# Nanobody design against a RICIN domain-containing protein

Target, the RICIN domain-containing protein of Bifidobacterium adolescentis: MSGQTDRDVLDALAKKHRSDLADGTYVVASALDGGKVLDVSNGSHDNGANVQLWTSNGTTAQKWMMSHDKKGYVTLTNTGSGKPMDVRYGEAHEGTSIQQWDSNGTRSQKWIAIQDGSSYKFVSALNSSLVLDVRYGETTNGTNVQLWTSNNSKAQQWTFFPSPAMH

Starting nanobody, numbered sequentially along the chain: EVQLVESGGGLVQPGGSLRLSCAASGGIIPYTVSGWFRQAPGKEREFVAAIRWTRYTVAYADSVKGRFTISADNSKNTAYLQMNSLKPEDTAVYYCAKKKGNRKWDWGQGTLVTVSS

A model of the two together, with the target as the first chain:
């Protein structure tokens, strides 16, 4: 019952916000520091590789293909590995780290992009209150990215810079 | 355990309006999402409306969009549902639900809305 309650709310939000951010390939920067972007650690192609904050460097480890499903949920697929951004073990709680993992169609790999001015908040499809967050609001290289309860901080705001494929 | 108490239900003619309220007892609670659900006799409970506080946004079921307005006053831990242009199909028990932080939903006991001539 409570899980269905949250899914109903998430589905309504996904539908409402499906046009907030267009499909495309992006570099995704933290609002805390526009030079720091979502990055697959060490450029790994492996399942379970961590997603972190790192200085923008133009590599495919930092480029994410975004697409919507029919309900309006988005997936963010790393262009280097072909793997979507994924909530580790499907664990919808504060502090859960973000990884890349083979596409599996689960809510662990789905998000709602909600526009907030020129930036976006990413709500996990696992829990209507949990969003993509920079741990402790730090911007040093290697800073962990996690799920955290939604608040109004810049640690939870993301700017999308188009990065079309070059070939 | 927090108790949610709905009020404002009743009997109303088609085309009429009602305002539902949902207050939380037990002190100040940092709810992140508030919602309304309804259940007509012989039907499953269905989503009506939700309001999200951090990055403020509201969402509605298609059947009520344009007629119902959800709002909330977090300083009073109270959510509201303004129901206009009511139809017989809106007859149901209306339930308030609120999510504390990122945890499970708290539910009220429901308030009956009957739309009949």
């Amino acid at each position: 019952m409570s899980g269905q309650t949250d899914r109903d709310v998430l589905d309504a939000l996904a539908k409402k916000h499906r046009s907030d951010l267009a499909d495309g390939t992006y570099v995704v920067a933290s609002a805390l520091d526009g030079g720091k972007v979502l990055d697959v650690s060490n450029g790994s192609h492996d399942n379970g590789a961590n997603v972190q904050l790192w200085t923008s460097n133009g590599t495919t480890a930092q480029k994410w293909m975004m697409s919507h499903d029919k309900k309006g949920y988005v997936t963010l697929t790393n262009t280097g590995s072909g793997k979507p951004m994924d909530v580790r073990y499907g664990e919808a709680h504060e502090g859960t780290s973000i990884q890349q993992w083979d596409s599996n169609g689960t809510r662990s790999q789905k998000w709602i992009a909600i526009q907030d001015g020129s930036s976006y908040k990413f709500v996990s499809a696992l829990n209507s209150s949990l969003v993509l967050d920079v741990r402790y609001g730090e911007t040093t290289n290697g800073t962990n990215v996690q799920l955290w309860t939604s608040n109004n901080s810049k640690a939870q705001q993301w700017t999308f810079f188009p990065s079309p494929a070059m070939h | 355990e927090v108790q949610l108490v709905e009020s404002g239900g009743g009997l109303v003619q088609p085309g009429g309006s009602l305002r539902l309220s949902c207050a939380a007892s037990g002190g100040i609670i940092p709810y992140t999402v508030s919602g309304w659900f309804r259940q007509a006799p012989g039907k499953e409970r269905e989503f009506v409306a939700a309001i999200r506080w951090t990055r403020y946004t509201v969402a509605y079921a298609d059947s009520v969009k344009g007629r119902f307005t959800i709002s909330a006053d977090n300083s009073k831990n109270t959510a509201y549902l303004q129901m206009n242009s009511l139809k017989p199909e809106d007859t149901a028990v209306y339930y308030c639900a609120k999510k504390k932080g990122n945890r499970k939903w708290d539910w009220g006991q429901g308030t009956l809305v009957t739309v009949s001539s």

All structures and outcomes here are computed predictions, not measurements.

1. Threonine 32 to glutamine (CDR1) with threonine 54 to glutamine (CDR2) lowers predicted affinity. The glutamines still touch the target, but the threonines' hydrogen bonds to target Ser129 and Ser150 disappear, as does binder Lys99's salt bridge to target Asp6. Short hydroxyl side chains may suit these serines better.

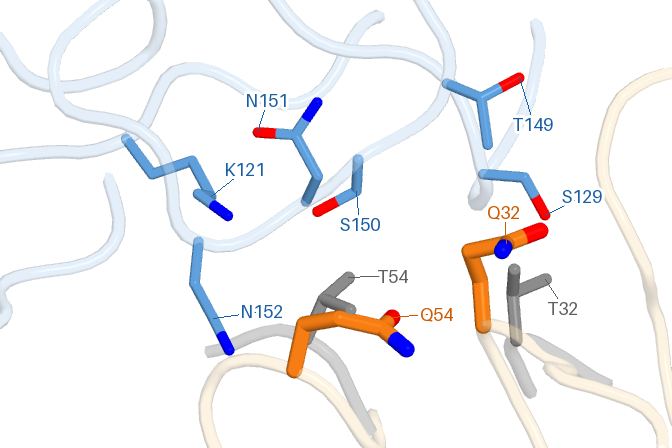
Threonines 32 and 54 to glutamine near target Ser129 and Ser150, with old side chains gray, new ones orange and target residues blue. In every panel, a dashed line is a polar contact in that particular model; a bond that most other predictions lack is treated as absent in the text.

2. With arginine 55 to leucine (CDR2) and tryptophan 105 to alanine (CDR3), predicted affinity is far lower, and no reliable complex emerges. In the incumbent, Arg55 lies against target Ile114, Asp116 and Lys121, while Trp105 covers target Thr5, Asp6 and Val9. This trial cannot separate the two replacements.

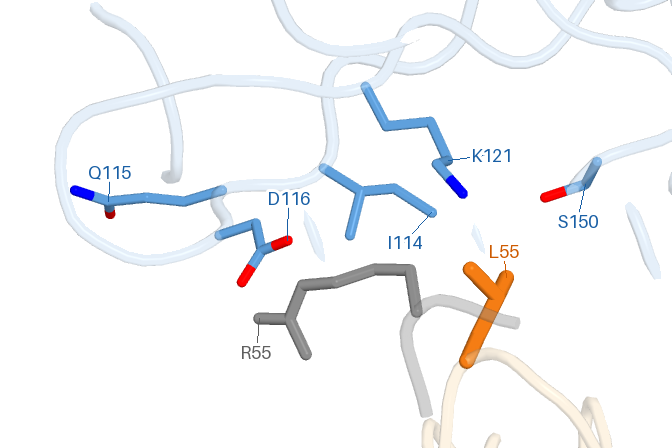
Arginine 55 to leucine, overlaid on the earlier pose, near target Ile114, Asp116 and Lys121.

3. Glycine 101 to glutamine (CDR3) gives lower predicted affinity. The backbone hydrogen bond to target Ser129 survives, so the contacts do not explain the drop. The loop may need glycine's flexibility.

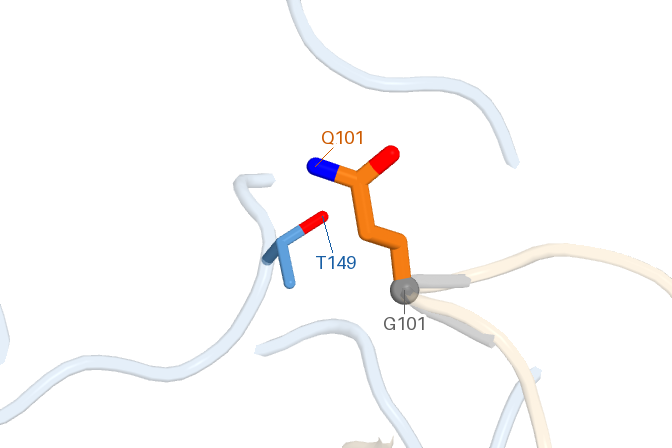
Glycine 101 to glutamine beside target Thr149.

4. Serine 34 to threonine (CDR1) and arginine 55 to leucine raise predicted affinity, and both enter the incumbent. Residue 34 makes no lasting target contact in either form. Leu55 gives up a hydrogen bond to target Gln115 but still meets target Ile114, Asp116 and Lys121. Removing a positive charge near that lysine may help, though neither replacement is tested alone.

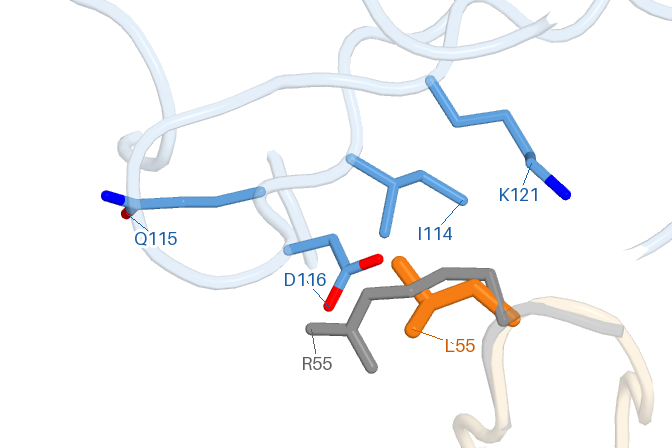
Arginine 55 to leucine among target Ile114, Gln115, Asp116 and Lys121.

5. After alanine 50 to isoleucine (CDR2) and arginine 103 to glycine (CDR3), predicted affinity is much lower. Ile50 reaches target Leu13 as well as Val9, and residue 103 has no persistent contact either way. However, CDR3 loses hydrogen bonds to target Asn127 and Ser129, perhaps through crowding at 50 or a loosened loop at 103.

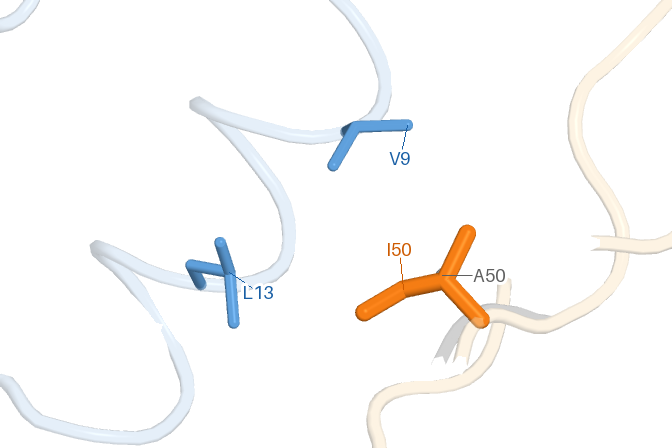
Alanine 50 to isoleucine beside target Val9 and Leu13.

6. Alanine 59 to isoleucine (CDR2) with glycine 101 to threonine lowers predicted affinity sharply. Ile59 adds target Val9 and Lys16 to its helix contacts, while Thr101 trades the backbone bond to target Ser129 for contact with target Thr149. Binder Ala50 leaves target Val9, suggesting that the added bulk shifts the fit.

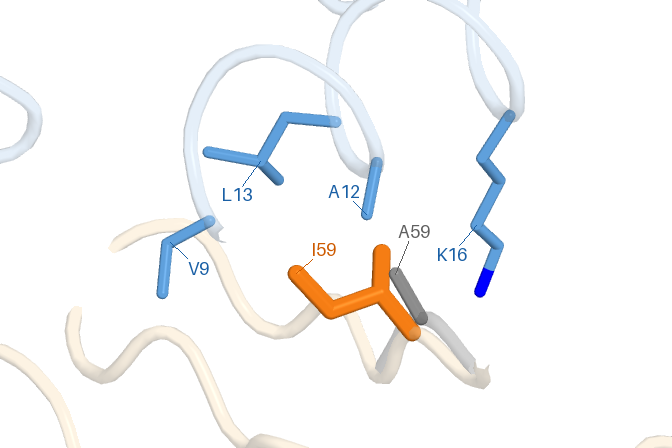
Alanine 59 to isoleucine against target Val9, Ala12, Leu13 and Lys16.

7. For threonine 54 to glycine alone, predicted affinity is far lower. Glycine keeps the backbone hydrogen bond to target Lys121 but loses the bonds to target Ser150 and the packing against Ser150 and Asn151. In this incumbent, threonine appears to anchor CDR2 to that target loop.

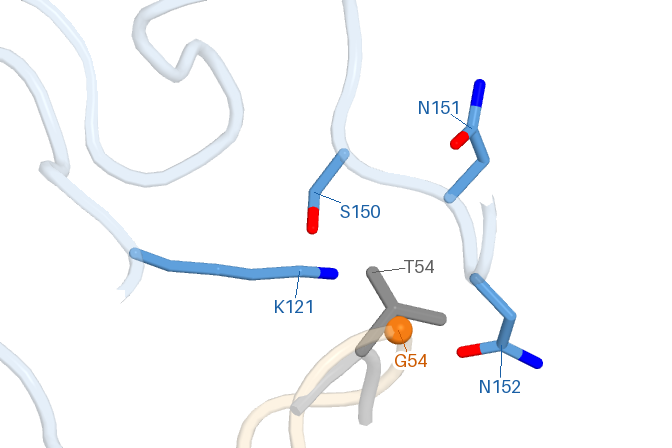
Threonine 54 to glycine near target Lys121, Ser150 and Asn151.

8. Valine 33 to phenylalanine (CDR1) and tryptophan 105 to arginine leave predicted affinity far lower, and the binder cannot be placed reliably. Val33 only grazes target Val9, Ser128 and Ser129. A ring may not fit there, or arginine may be a poor substitute for tryptophan's broad face against the target helix.

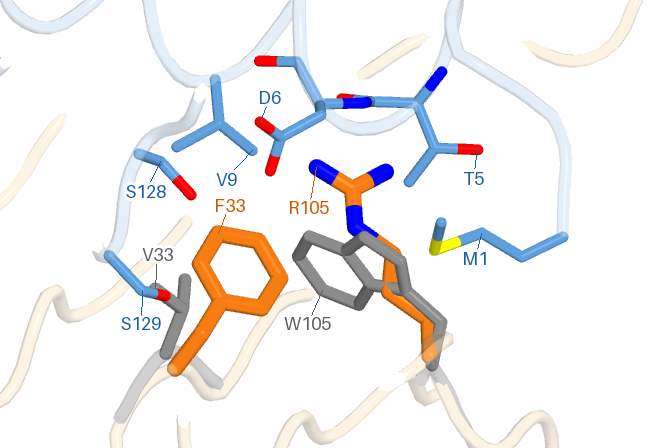
Valine 33 to phenylalanine and tryptophan 105 to arginine, overlaid on the earlier pose, near target Thr5, Val9 and Ser129.

9. Tryptophan 105 to valine by itself gives much lower predicted affinity, again without a trustworthy complex. Hydrophobicity alone seems insufficient, as valine is probably too short to cover target Thr5, Asp6 and Val9. Losing the ring could also account for trials 2 and 8.

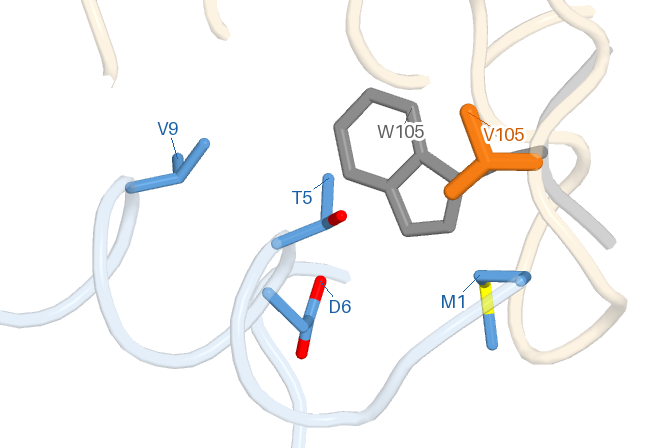
Tryptophan 105 to valine, overlaid on the earlier pose, near target Thr5, Asp6 and Val9.

10. With threonine 32 to glutamine and arginine 52 to asparagine (CDR2), predicted affinity is lower. Asn52 keeps the hydrogen bond to target Ser128's backbone and removes a positive charge near target Lys121. But residue 52's bond to target Ser150 goes, and Gln32 again forfeits the bond to target Ser129. These losses may outweigh the reduced repulsion.

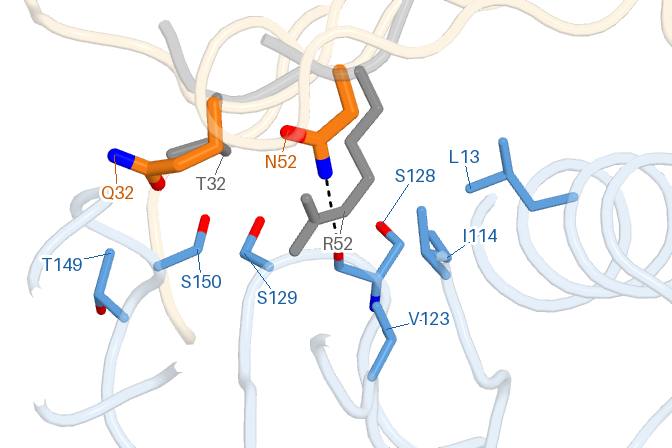
Threonine 32 to glutamine and arginine 52 to asparagine near target Ser128, Ser129 and Ser150.

11. Leucine 55 to proline and threonine 57 to leucine, both in CDR2, send predicted affinity far lower, with no dependable binding geometry. Proline may distort the loop, and leucine's side chain cannot reproduce Thr57's hydrogen bonds to target Lys16 and His17. Either could be responsible.

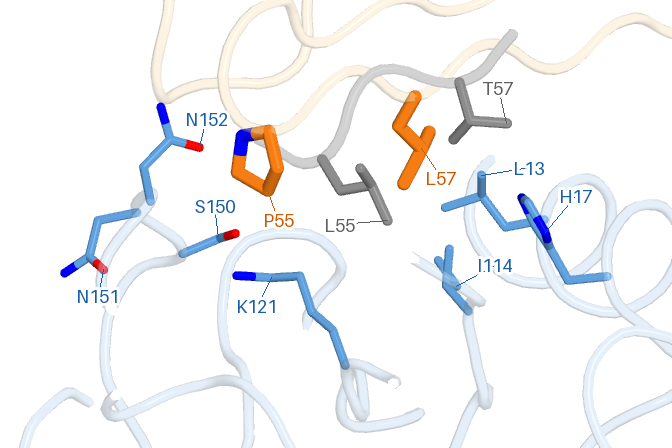
Leucine 55 to proline and threonine 57 to leucine near target His17, Ile114 and Lys121.

12. Arginine 52 to phenylalanine yields higher predicted affinity and joins the incumbent. The ring gives up hydrogen bonds to target Ser128 and Ser150, rests against target Val9 and Leu13, and removes the charge near target Lys121. Since asparagine also removes that charge, the nonpolar packing plausibly matters, although trial 10 includes a second replacement.

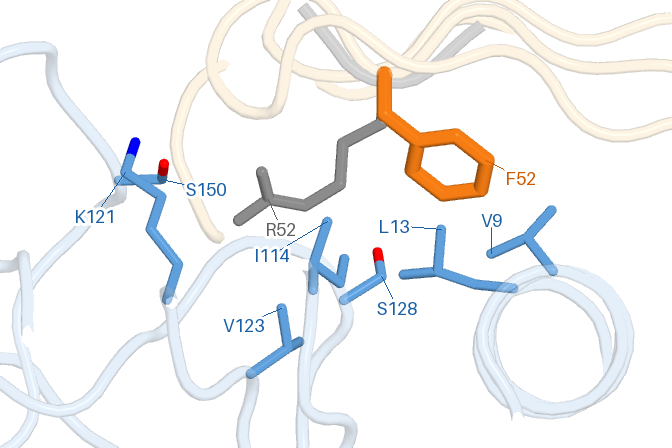
Arginine 52 to phenylalanine near target Val9, Leu13, Lys121 and Ser128.

13. Threonine 54 to glycine, repeated on this incumbent, leaves predicted affinity about the same and is not kept. As in trial 7, its contacts with target Ser150 vanish while the backbone bond to target Lys121 stays. Binder Phe52 may now steady CDR2 enough to make threonine dispensable.

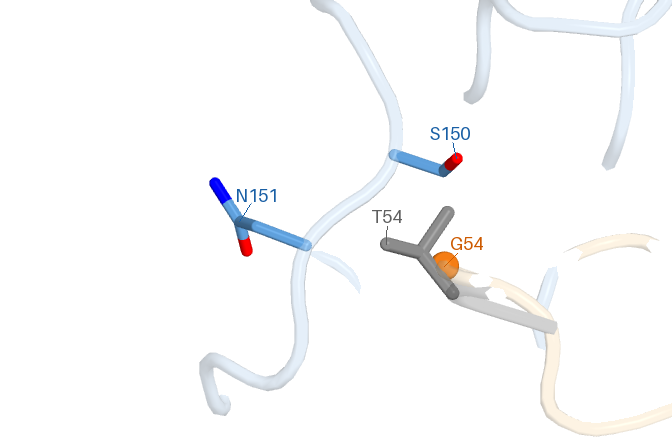
Threonine 54 to glycine beside target Ser150 and Asn151.

14. When threonine 54 to glycine is paired with tryptophan 105 to serine, predicted affinity is lower. Ser105 contacts target Met1 instead of covering target Thr5 and Val9. Because the glycine alone changes little, losing tryptophan is the likely cause.

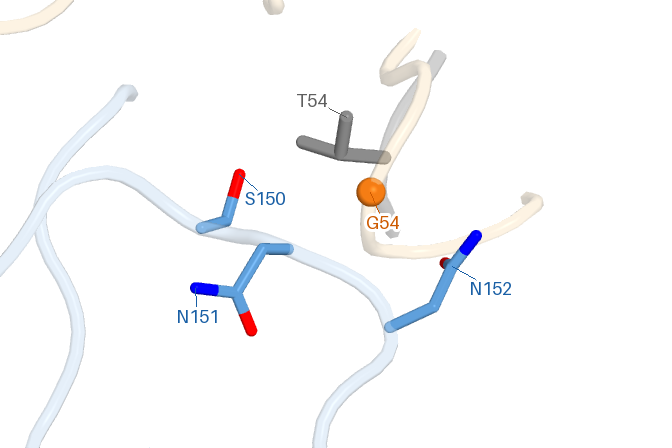
Threonine 54 to glycine near target Ser150, Asn151 and Asn152.

15. Lysine 99 to isoleucine with asparagine 102 to tyrosine, both in CDR3, lowers predicted affinity. Tyr102 spreads over target His93, Glu94 and Leu130. Ile99 loses the salt bridge to target Asp6 and the hydrogen bonds to target Asn127, Ser128 and Ser129. That polar network is the likelier cost, though the trial does not isolate it.

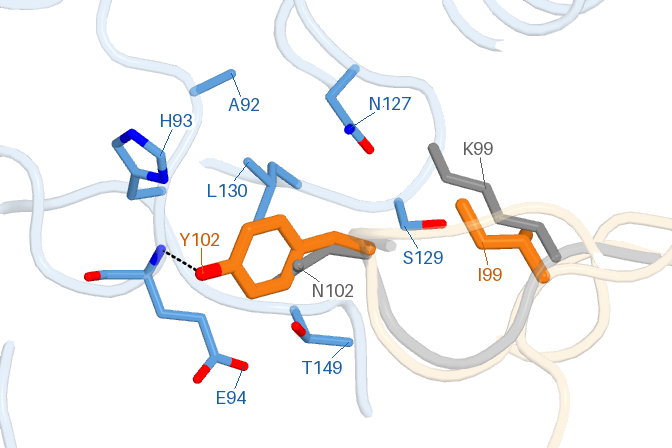
Lysine 99 to isoleucine and asparagine 102 to tyrosine near target His93, Glu94, Asn127 and Ser129.

16. After asparagine 102 to alanine, predicted affinity is essentially unchanged, and the incumbent stays. Alanine retains the backbone bond to target Asn127 and the contact with target Leu130, so the lost hydrogen bond to target Thr149 appears to contribute little.

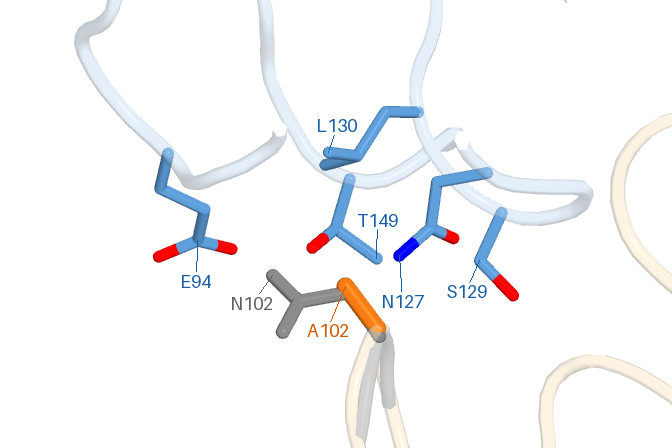
Asparagine 102 to alanine near target Asn127, Leu130 and Thr149.

17. With threonine 57 to aspartate and asparagine 102 to tyrosine, predicted affinity is higher, and both are kept. Asp57 turns a hydrogen bond with target Lys16 into a salt bridge and still bonds to target His17. Tyr102 exchanges asparagine's contacts for packing against target Ala92 and Asn127, while binder Arg103 reaches target Ser2. The charge pairing, the ring or both may supply the gain.

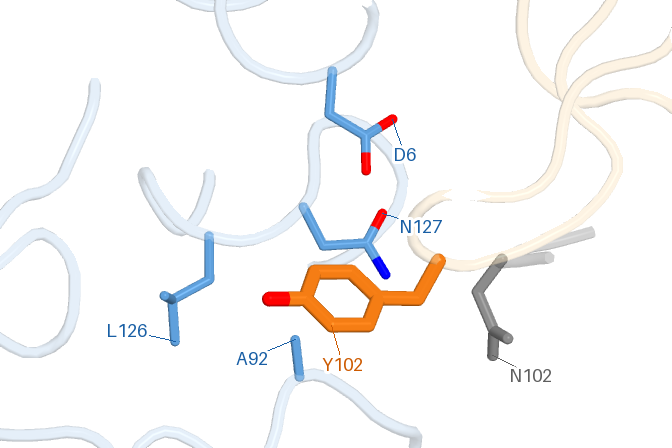
Asparagine 102 to tyrosine, with the old binder overlaid on the new pose, near target Ala92 and Asn127.

The best design carries Thr34, Phe52, Leu55, Asp57 and Tyr102. Its interface is modelled with confidence, and its predicted affinity is far higher than the starting nanobody's.

Final sequence: EVQLVESGGGLVQPGGSLRLSCAASGGIIPYTVTGWFRQAPGKEREFVAAIFWTLYDVAYADSVKGRFTISADNSKNTAYLQMNSLKPEDTAVYYCAKKKGYRKWDWGQGTLVTVSS

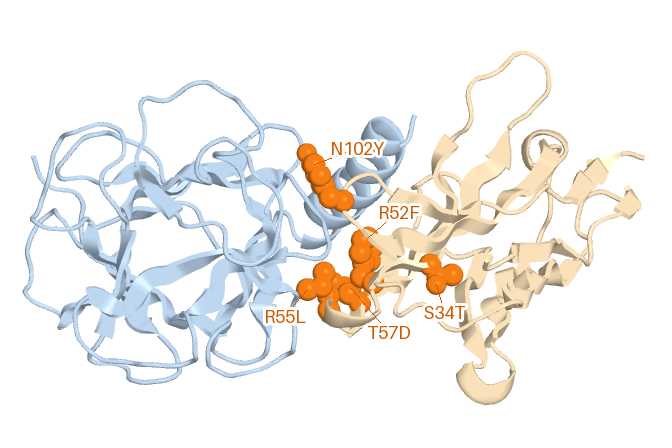
The final complex, with the target pale blue, the binder pale orange and side chains that differ from the start as orange spheres.

The predictions favor a binder that covers the target's helical face at Thr5, Val9, Ala12 and Leu13 with aromatic side chains. Binder Phe52 and Trp105 have the clearest support, each from a single replacement, and framework Phe37, Phe47 and Trp107 complete the patch. Around it, the favored design pairs opposite charges: binder Lys99 with target Asp6, binder Asp57 with target Lys16, and the untested binder Asp62 with target Lys15.

Elsewhere on the binder, the predictions favor glycine at 101 and, on evidence from paired replacements only, threonine at 32 and leucine at 55. Position 102 accepts several side chains, and Thr54 matters less once Phe52 is present. They argue against removing the ring at 105 or keeping arginine at 52 near target Lys121. Less certainly, they also disfavor nonpolar residues at 57 or 99, proline at 55, and extra bulk at 50 or 59, even where it adds contacts.